# A minibinder for a cis-CaaD-like tautomerase domain

A tryptophan flanked by a glycine and a proline is the landmark of this site, which also includes further aromatic rings and several charged side chains. The target is a tautomerase cis-CaaD-like domain-containing protein from an unclassified Caudoviricetes virus, and the binder is an 85-residue helical miniprotein.

Target sequence: MAKFHVALVRVPFSNVASPPVYDFEPIAQEIINTATSSLSTIFPSDDNQYWVVTPIDGDGWASLGAYAASGTPPAPTPALEKGWPVFTGLDRAWKAPKRRRLGITAV

Starting binder: SEMMKRYIKELLTDKVSEKDVDRLLSLIQKGKDPKADKEIARLVRKIFSGFGYSEAELDEAVELPKEDLLEMFKNLKELLKELNQ

This is the structural model for those sequences.
């Protein structure tokens, strides 16, 4: 079992003179606790959001879920070596396309 | 953790061409050129397949907005830089 903090955050539209700056409070967040694979329950409803993933006590892989125009987005198939690697104690951020969940697979 | 980072670096270098990522970013950043759309779709499909996505998921990935693709692949280049130390 490994715990992953997963958050959706905004980034201002203005250009960046330095690394991207997120709003202080996330739009949504959750802890995913899994031994294998799981999906976020949160997903971005609009554009201009980023996923921020911080593995707490284990490494993992973060992958994009499937799109759905309405309702709950379909479950993707998260897997090892699918998507981006995420390392214990290091946060990683990506552009969060609207209406897609995040898949997490624990290493 | 350093062994895992080296393993991941070797895995990504073997599966993902940095030249393909650079070319994709260049094509997207040139703006709205309809002649580039086919090559953009080809590169998106190739690169995402290197990240373990299925053909059905690749069909969806090629429909991602170019702005999203730009930001995603900029982040990929940052990841590769971090893995190189």
């Amino acid at each position: 079992m490994a715990k992953f903090h997963v958050a959706l955050v905004r980034v201002p539209f203005s250009n960046v003179a330095s690394p991207p700056v997120y709003d202080f409070e996330p739009i949504a967040q959750e802890i995913i606790n899994t031994a294998t694979s799981s999906l976020s329950t949160i997903f971005p409803s609009d554009d201009n959001q980023y996923w921020v993933v911080t593995p707490i006590d284990g490494d993992g892989w973060a992958s994009l879920g499937a799109y759905a125009a309405s309702g709950t987005p379909p479950a993707p198939t998260p897997a090892l070596e699918k998507g981006w690697p995420v390392f214990t104690g290091l946060d990683r951020a990506w552009k969060a396309p609207k209406r897609r969940r995040l898949g997490i697979t624990a290493v | 953790s350093e062994m895992m980072k080296r393993y991941i670096k070797e895995l990504l270098t073997d599966k993902v061409s940095e030249k393909d990522v650079d070319r994709l970013l260049s094509l997207i950043q040139k703006g709205k050129d309809p002649k580039a759309d086919k090559e953009i779709a080809r590169l998106v499909r190739k690169i995402f397949s290197g990240f373990g996505y299925s053909e059905a998921e690749l069909d969806e990935a090629v429909e991602l907005p170019k702005e999203d693709l730009l930001e995603m692949f900029k982040n990929l280049k940052e990841l590769l830089k971090e893995l190189n130390q």

All structures and binding effects here are computed estimates, presumably sensible but never measured. Each trial makes substitutions in the binder and is compared with the best design so far. The contact partners named for a binder residue always belong to the target.

## Salt bridges and nonpolar patches

Trial 1 is K15R+E60D. Binder Lys15, in helix 1, forms a salt bridge with Glu81, while Glu60, in helix 4, pairs with Arg100, rests on Ala66 and hydrogen-bonds to the Tyr67 backbone. Predicted affinity is essentially unchanged, and neither substitution is kept. Both salt bridges survive, as expected when charge is conserved, though the shorter Asp60 gives up Ala66 and Tyr67.

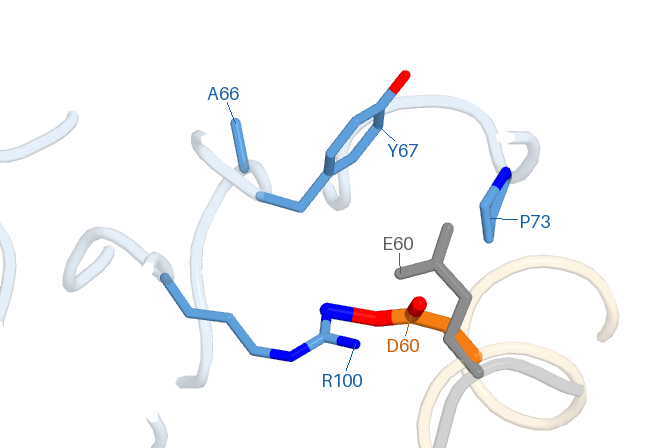
E60D near target Ala66, Tyr67 and Arg100, with the old side chain gray, the new one orange and target residues blue. Dashes in these pictures mark polar contacts in a single prediction; the text goes by what most predictions agree on, which may be fewer bonds.

Trial 2 is I8K+F51L+E82K. Binder Ile8 lies against Trp61, Pro85 and Phe87, Phe51 sits on Gly83 with a backbone-to-backbone hydrogen bond, and Glu82 pairs with Arg92. Predicted affinity falls sharply, and the binder has no reliable placement. A charge on a nonpolar patch, a lost ring and a lysine facing an arginine are all plausible causes.

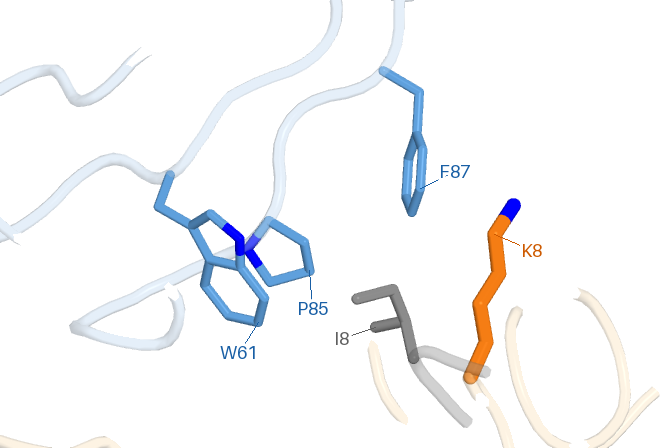
I8K beside target Trp61, Pro85 and Phe87.

Trial 3, E60D+L79M, shortens the binder's partner for Arg100 and replaces Leu79, which touches Pro85 and Arg92 from helix 5. The variant is a better predicted binder, and both substitutions carry forward. Asp60 retains the salt bridge, while Met79 lies against Trp84, Arg92 and Trp94. Flexible, sulfur-bearing methionine often fits well against aromatic rings, which may explain the gain, although it is not tested alone.

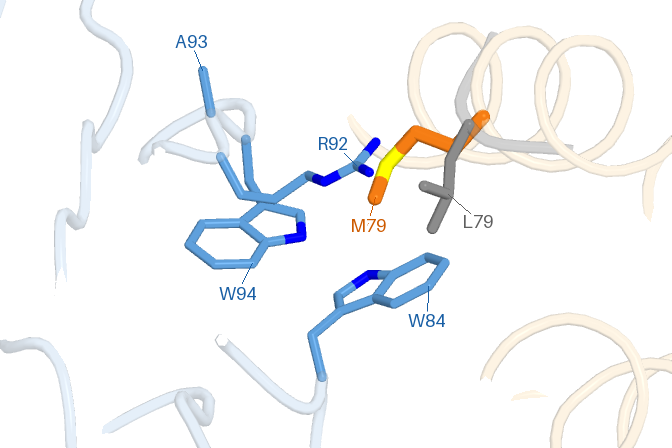
L79M among target Trp84, Arg92, Ala93 and Trp94.

## The contact at target Gly83

Trial 4 makes the single substitution F51S in helix 3, where the binder's phenylalanine covers Gly83 and Trp84. It is predicted to destabilize the complex severely, and no dependable binding mode emerges. Serine could still form the backbone hydrogen bond, so the missing ring is the likely problem. Glycine has no side chain, leaving a flat surface that suits an aromatic face.

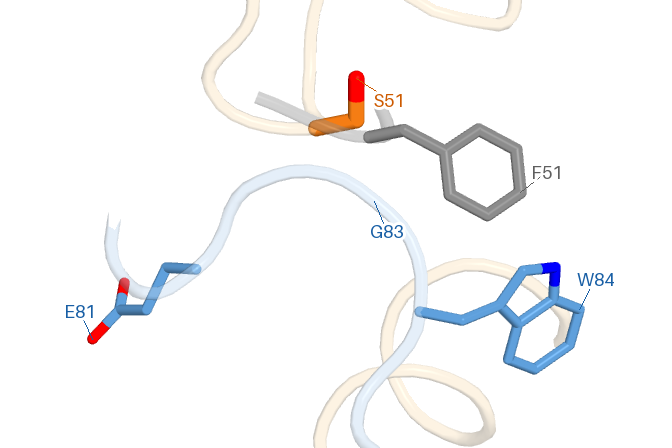
F51S near target Glu81, Gly83 and Trp84.

Trial 5, F51Y+E71N+K74M, changes that ring again, along with binder Glu71, which leans on Lys95, and Lys74, which has no lasting target contact. The combination is computed to be unfavorable and is dropped. Tyr51 keeps its hold on Gly83 but loses Trp84, Asn71 adds a hydrogen bond to the Lys95 backbone, and Met74 stays clear of the target. The added hydroxyl or the loss of an acid near Lys95 could be responsible.

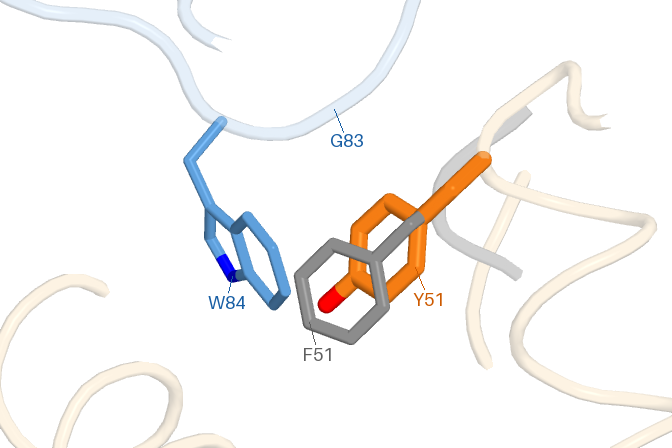
F51Y beside target Gly83 and Trp84.

## Helix 1 and target Glu81

Trial 6 is K15R alone. In the best design so far, binder Lys15 only grazes Glu81. Predicted affinity rises, and the substitution is kept. Arg15 forms a salt bridge with Glu81, probably helped by its reach and broad guanidinium group, and binder Asn75 gains a hydrogen bond to the Lys95 backbone. The tie in trial 1 may reflect a starting design whose lysine already made this bridge.

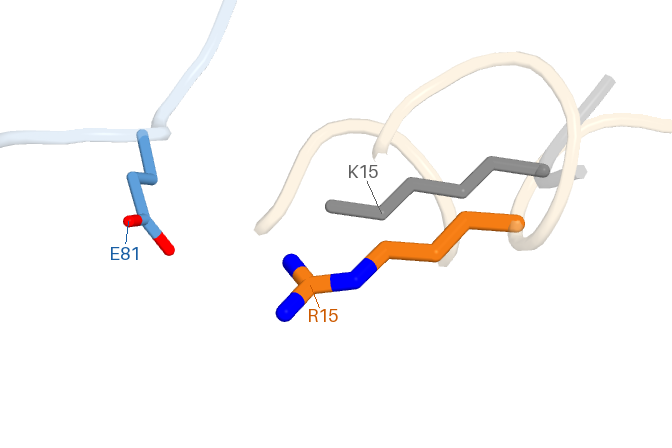
K15R next to target Glu81.

Trial 7 is Y7R+L11M. Binder Tyr7 lies along Glu81 and hydrogen-bonds to it, and Leu11 touches both Trp61 and Glu81. The result is a poorer predicted binder, so it is set aside. Arg7 makes a salt bridge with Glu81, but Met11 touches only Trp61. With Arg15 already paired to that glutamate, more positive charge may not repay the lost packing.

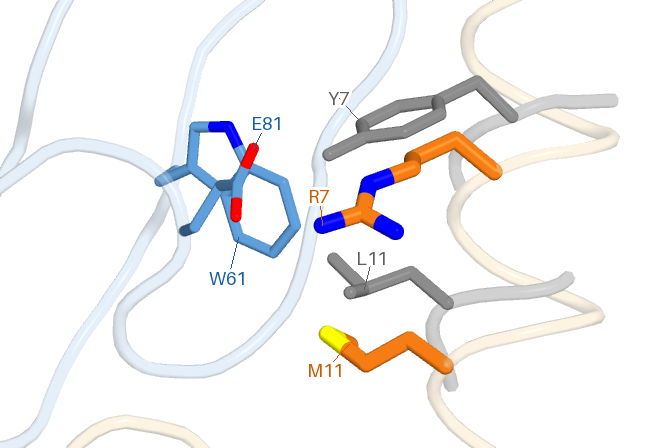
Y7R+L11M with target Trp61 and Glu81.

Trial 8, K9I, replaces a binder lysine that makes no steady contact with the target. The substitution is predicted to be harmful and is not kept. Ile9 is also out of contact, so the interface offers no explanation.

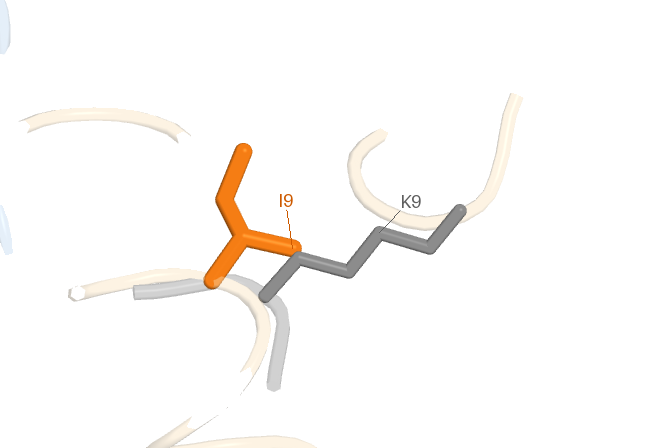
K9I, with no target residue near enough to draw.

Trial 9 is R15A+E78D. Binder Arg15 pairs with Glu81, whereas Glu78, in helix 5, merely brushes Ser18. Predicted affinity falls steeply. Neither new residue holds onto the target, and binder Asn75 loses its bond to the Lys95 backbone. Given trial 6, the missing salt bridge is the likelier cause, though Asp78 may contribute.

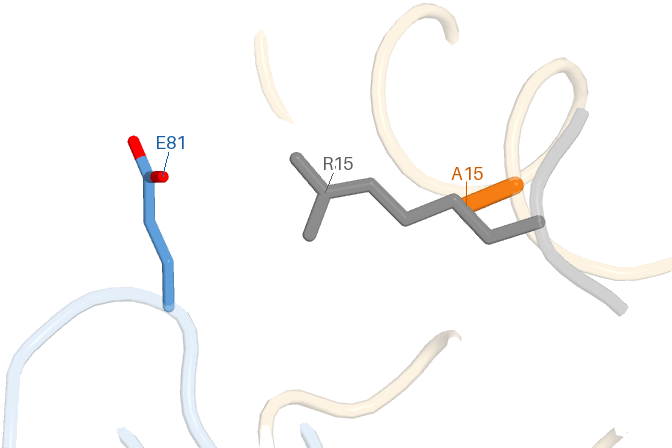
R15A opposite target Glu81.

## Helix 5 and the loop before it

Trial 10, K9I+L70M+F73M, changes binder Lys9 together with Leu70 and Phe73 of helix 5, none of which steadily touches the target. The set is predicted to stabilize the complex, and all three substitutions carry forward. Met70 just reaches Asn15 and the others remain out of contact, which does little to explain the gain. Since K9I alone is computed to be unfavorable, the methionines or the combination presumably matter, perhaps through the binder's internal packing.

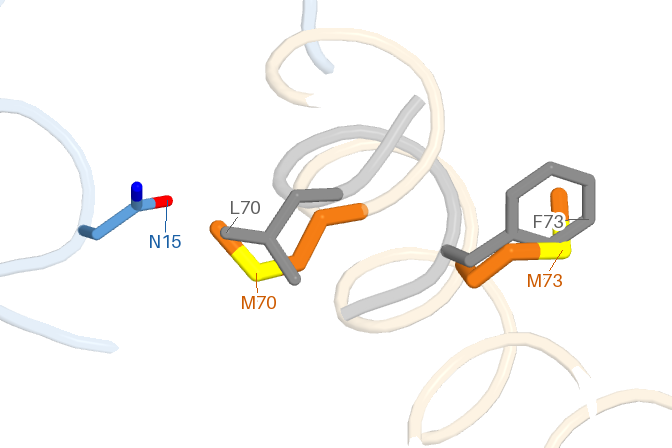
L70M+F73M, with target Asn15 nearby.

In trial 11, P65L replaces a binder loop proline that has no regular partner on the target. This is a much poorer predicted binder, with no trustworthy docked position. Proline restricts the backbone, so it may set the turn that positions its binder neighbors Leu64 and Asp68.

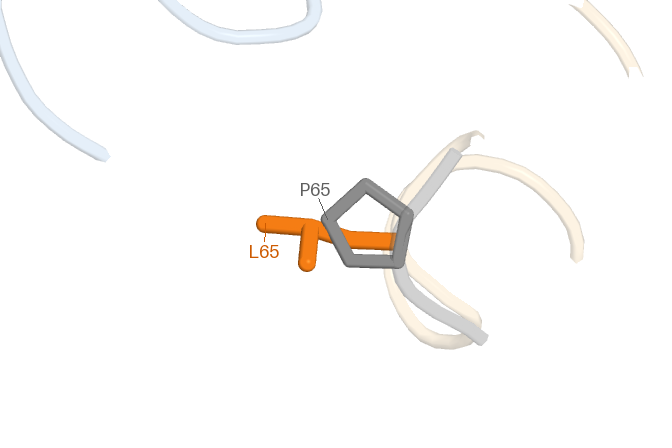
P65L, with no target residue in drawing range.

Trial 12 is D68E. Binder Asp68 forms a salt bridge with Lys95 and rests on Pro97. The substitution is computed to be highly unfavorable. Glu68 still touches Pro97, but it loses the bridge and comes close to the target's Asp47. One extra methylene apparently trades attraction for repulsion.

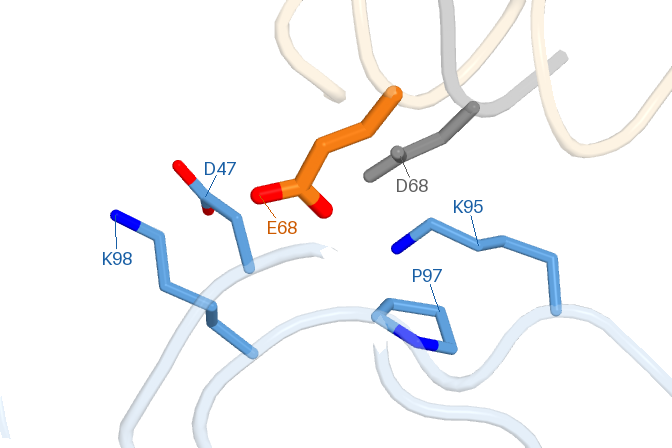
D68E among target Asp47, Lys95, Pro97 and Lys98.

## The target loop from Glu81 to Gly83

Trial 13, Y7K+F51R, replaces the binder rings that lie on Glu81 and Gly83, respectively. Predicted affinity falls a long way, and the complex has no well-defined arrangement. Flexible, charged side chains probably substitute badly for this aromatic packing, and Arg51 may also be repelled by the target's Lys82.

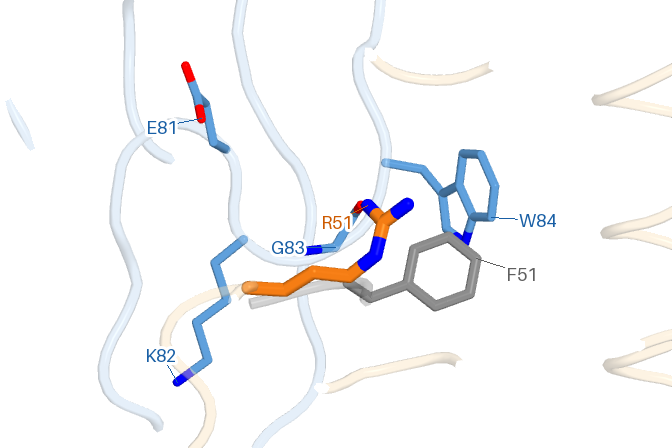
F51R near target Glu81, Lys82, Gly83 and Trp84.

Trial 14 is F51Y+E57S+L64V. Binder Phe51 covers Gly83, Glu57 pairs with Lys82, and Leu64 lies against Pro97 and Arg100. Together the substitutions are predicted to be very harmful, leaving the binder's position uncertain. Tyr51 allows a docked complex in trial 5, so the lost salt bridge or the shorter valine probably adds to the damage.

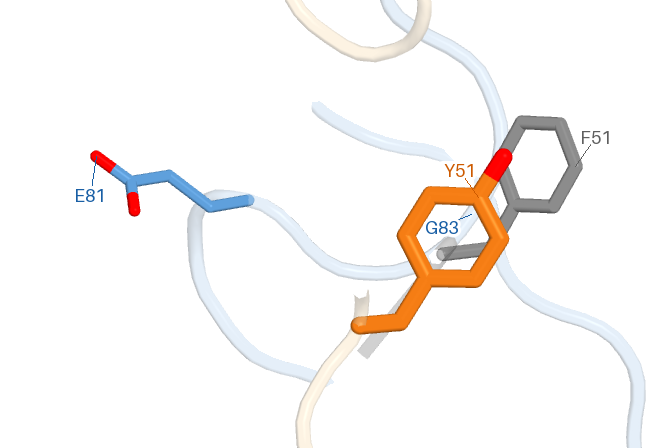
F51Y beside target Glu81 and Gly83.

## Helix 5 along target Lys95 and Trp84

Trial 15, M72L, changes a binder methionine that rests against Lys95. It is predicted to be harmless but no better, so methionine stays. Leu72 makes the same contact, suggesting that either medium-sized nonpolar side chain will do.

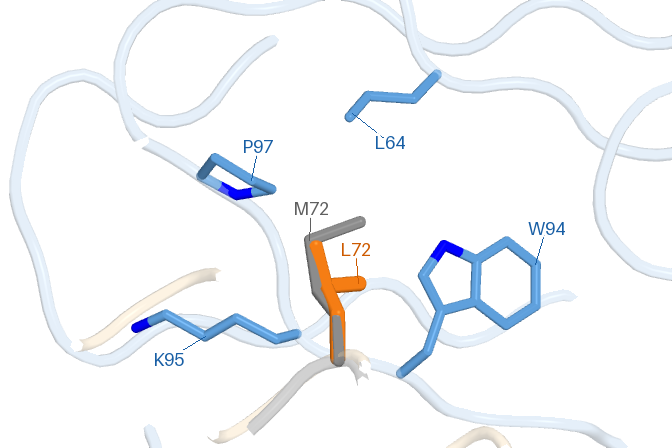
M72L among target Leu64, Trp94, Lys95 and Pro97.

Trial 16 is R15G+N75D. Binder Arg15 pairs with Glu81, and Asn75 nestles among Tyr50, Trp84 and Trp94 while hydrogen-bonding to the Lys95 backbone. The pair is predicted to destabilize the complex greatly, and no credible binding mode remains. Glycine removes the salt bridge and may loosen helix 1, while aspartate puts a charge among aromatic rings and lacks asparagine's side-chain donor. Either could account for the loss.

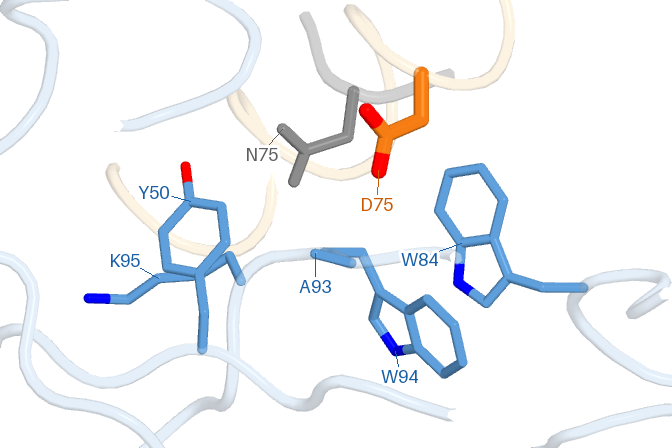
N75D among target Tyr50, Trp84, Trp94 and Lys95.

Trial 17 is L11N+M72W+M79F. Binder Leu11 touches Trp61 and Glu81, Met72 touches Lys95, and Met79 lies on Trp84, Pro85 and Arg92. Predicted affinity falls, and the set is not kept. Asn11 leaves the target, Trp72 switches to Trp84, and Phe79 keeps the methionine's partners. Binder Asp68 also ends up near the target's Asp47, so both lost packing and charge repulsion may contribute.

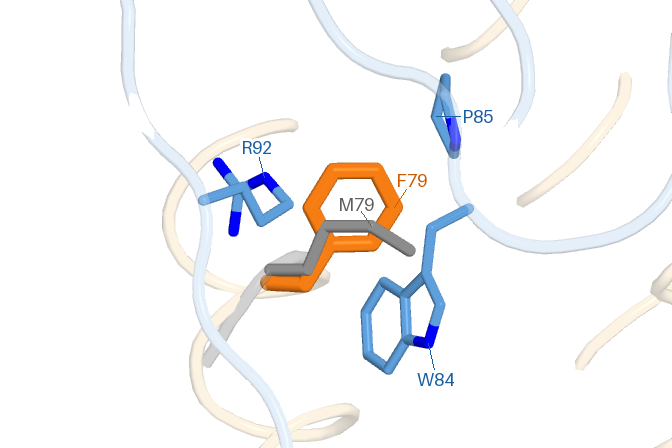
M79F against target Trp84, Pro85 and Arg92.

## The interface as a whole

The best design overall comes from trial 10 and carries K9I+K15R+E60D+L70M+F73M+L79M. It is a far better predicted binder than the start, and its interface is modelled with confidence.

Final binder: SEMMKRYIIELLTDRVSEKDVDRLLSLIQKGKDPKADKEIARLVRKIFSGFGYSEAELDDAVELPKEDLMEMMKNLKEMLKELNQ

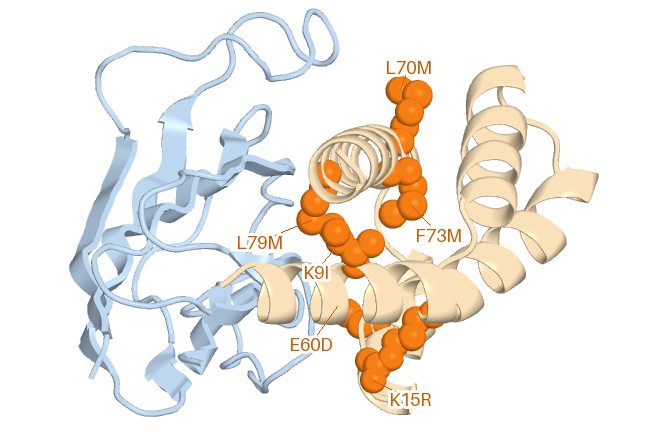
The final complex, with the target pale blue, the binder pale orange and side chains that differ from the start as orange spheres.

The predictions favor a nonpolar center, with binder Phe51 on target Gly83, Ile8 and Leu11 at Trp61, and Met79 on Trp84 and Pro85. Neutral Asn75 fits among the target's aromatic rings, and position 72 accepts methionine or leucine. Binder Tyr53, on Ser63, Lys82 and Gly83, is part of the interface but is never varied.

Around this center, the predictions favor charges of the right length. Target Glu81 is best served by binder Arg15 alongside Tyr7, and Lys95 by the short Asp68. Binder Glu57, Asp60 and Glu82 pair with Lys82, Arg100 and Arg92, though their individual worth is not isolated.

The clearest predicted liabilities are serine at binder position 51, a longer acid at 68 that approaches target Asp47, and leucine in place of the loop's Pro65. Combined substitutions also argue, less directly, against a small residue at 15 and against charges at 8, 51 or 75.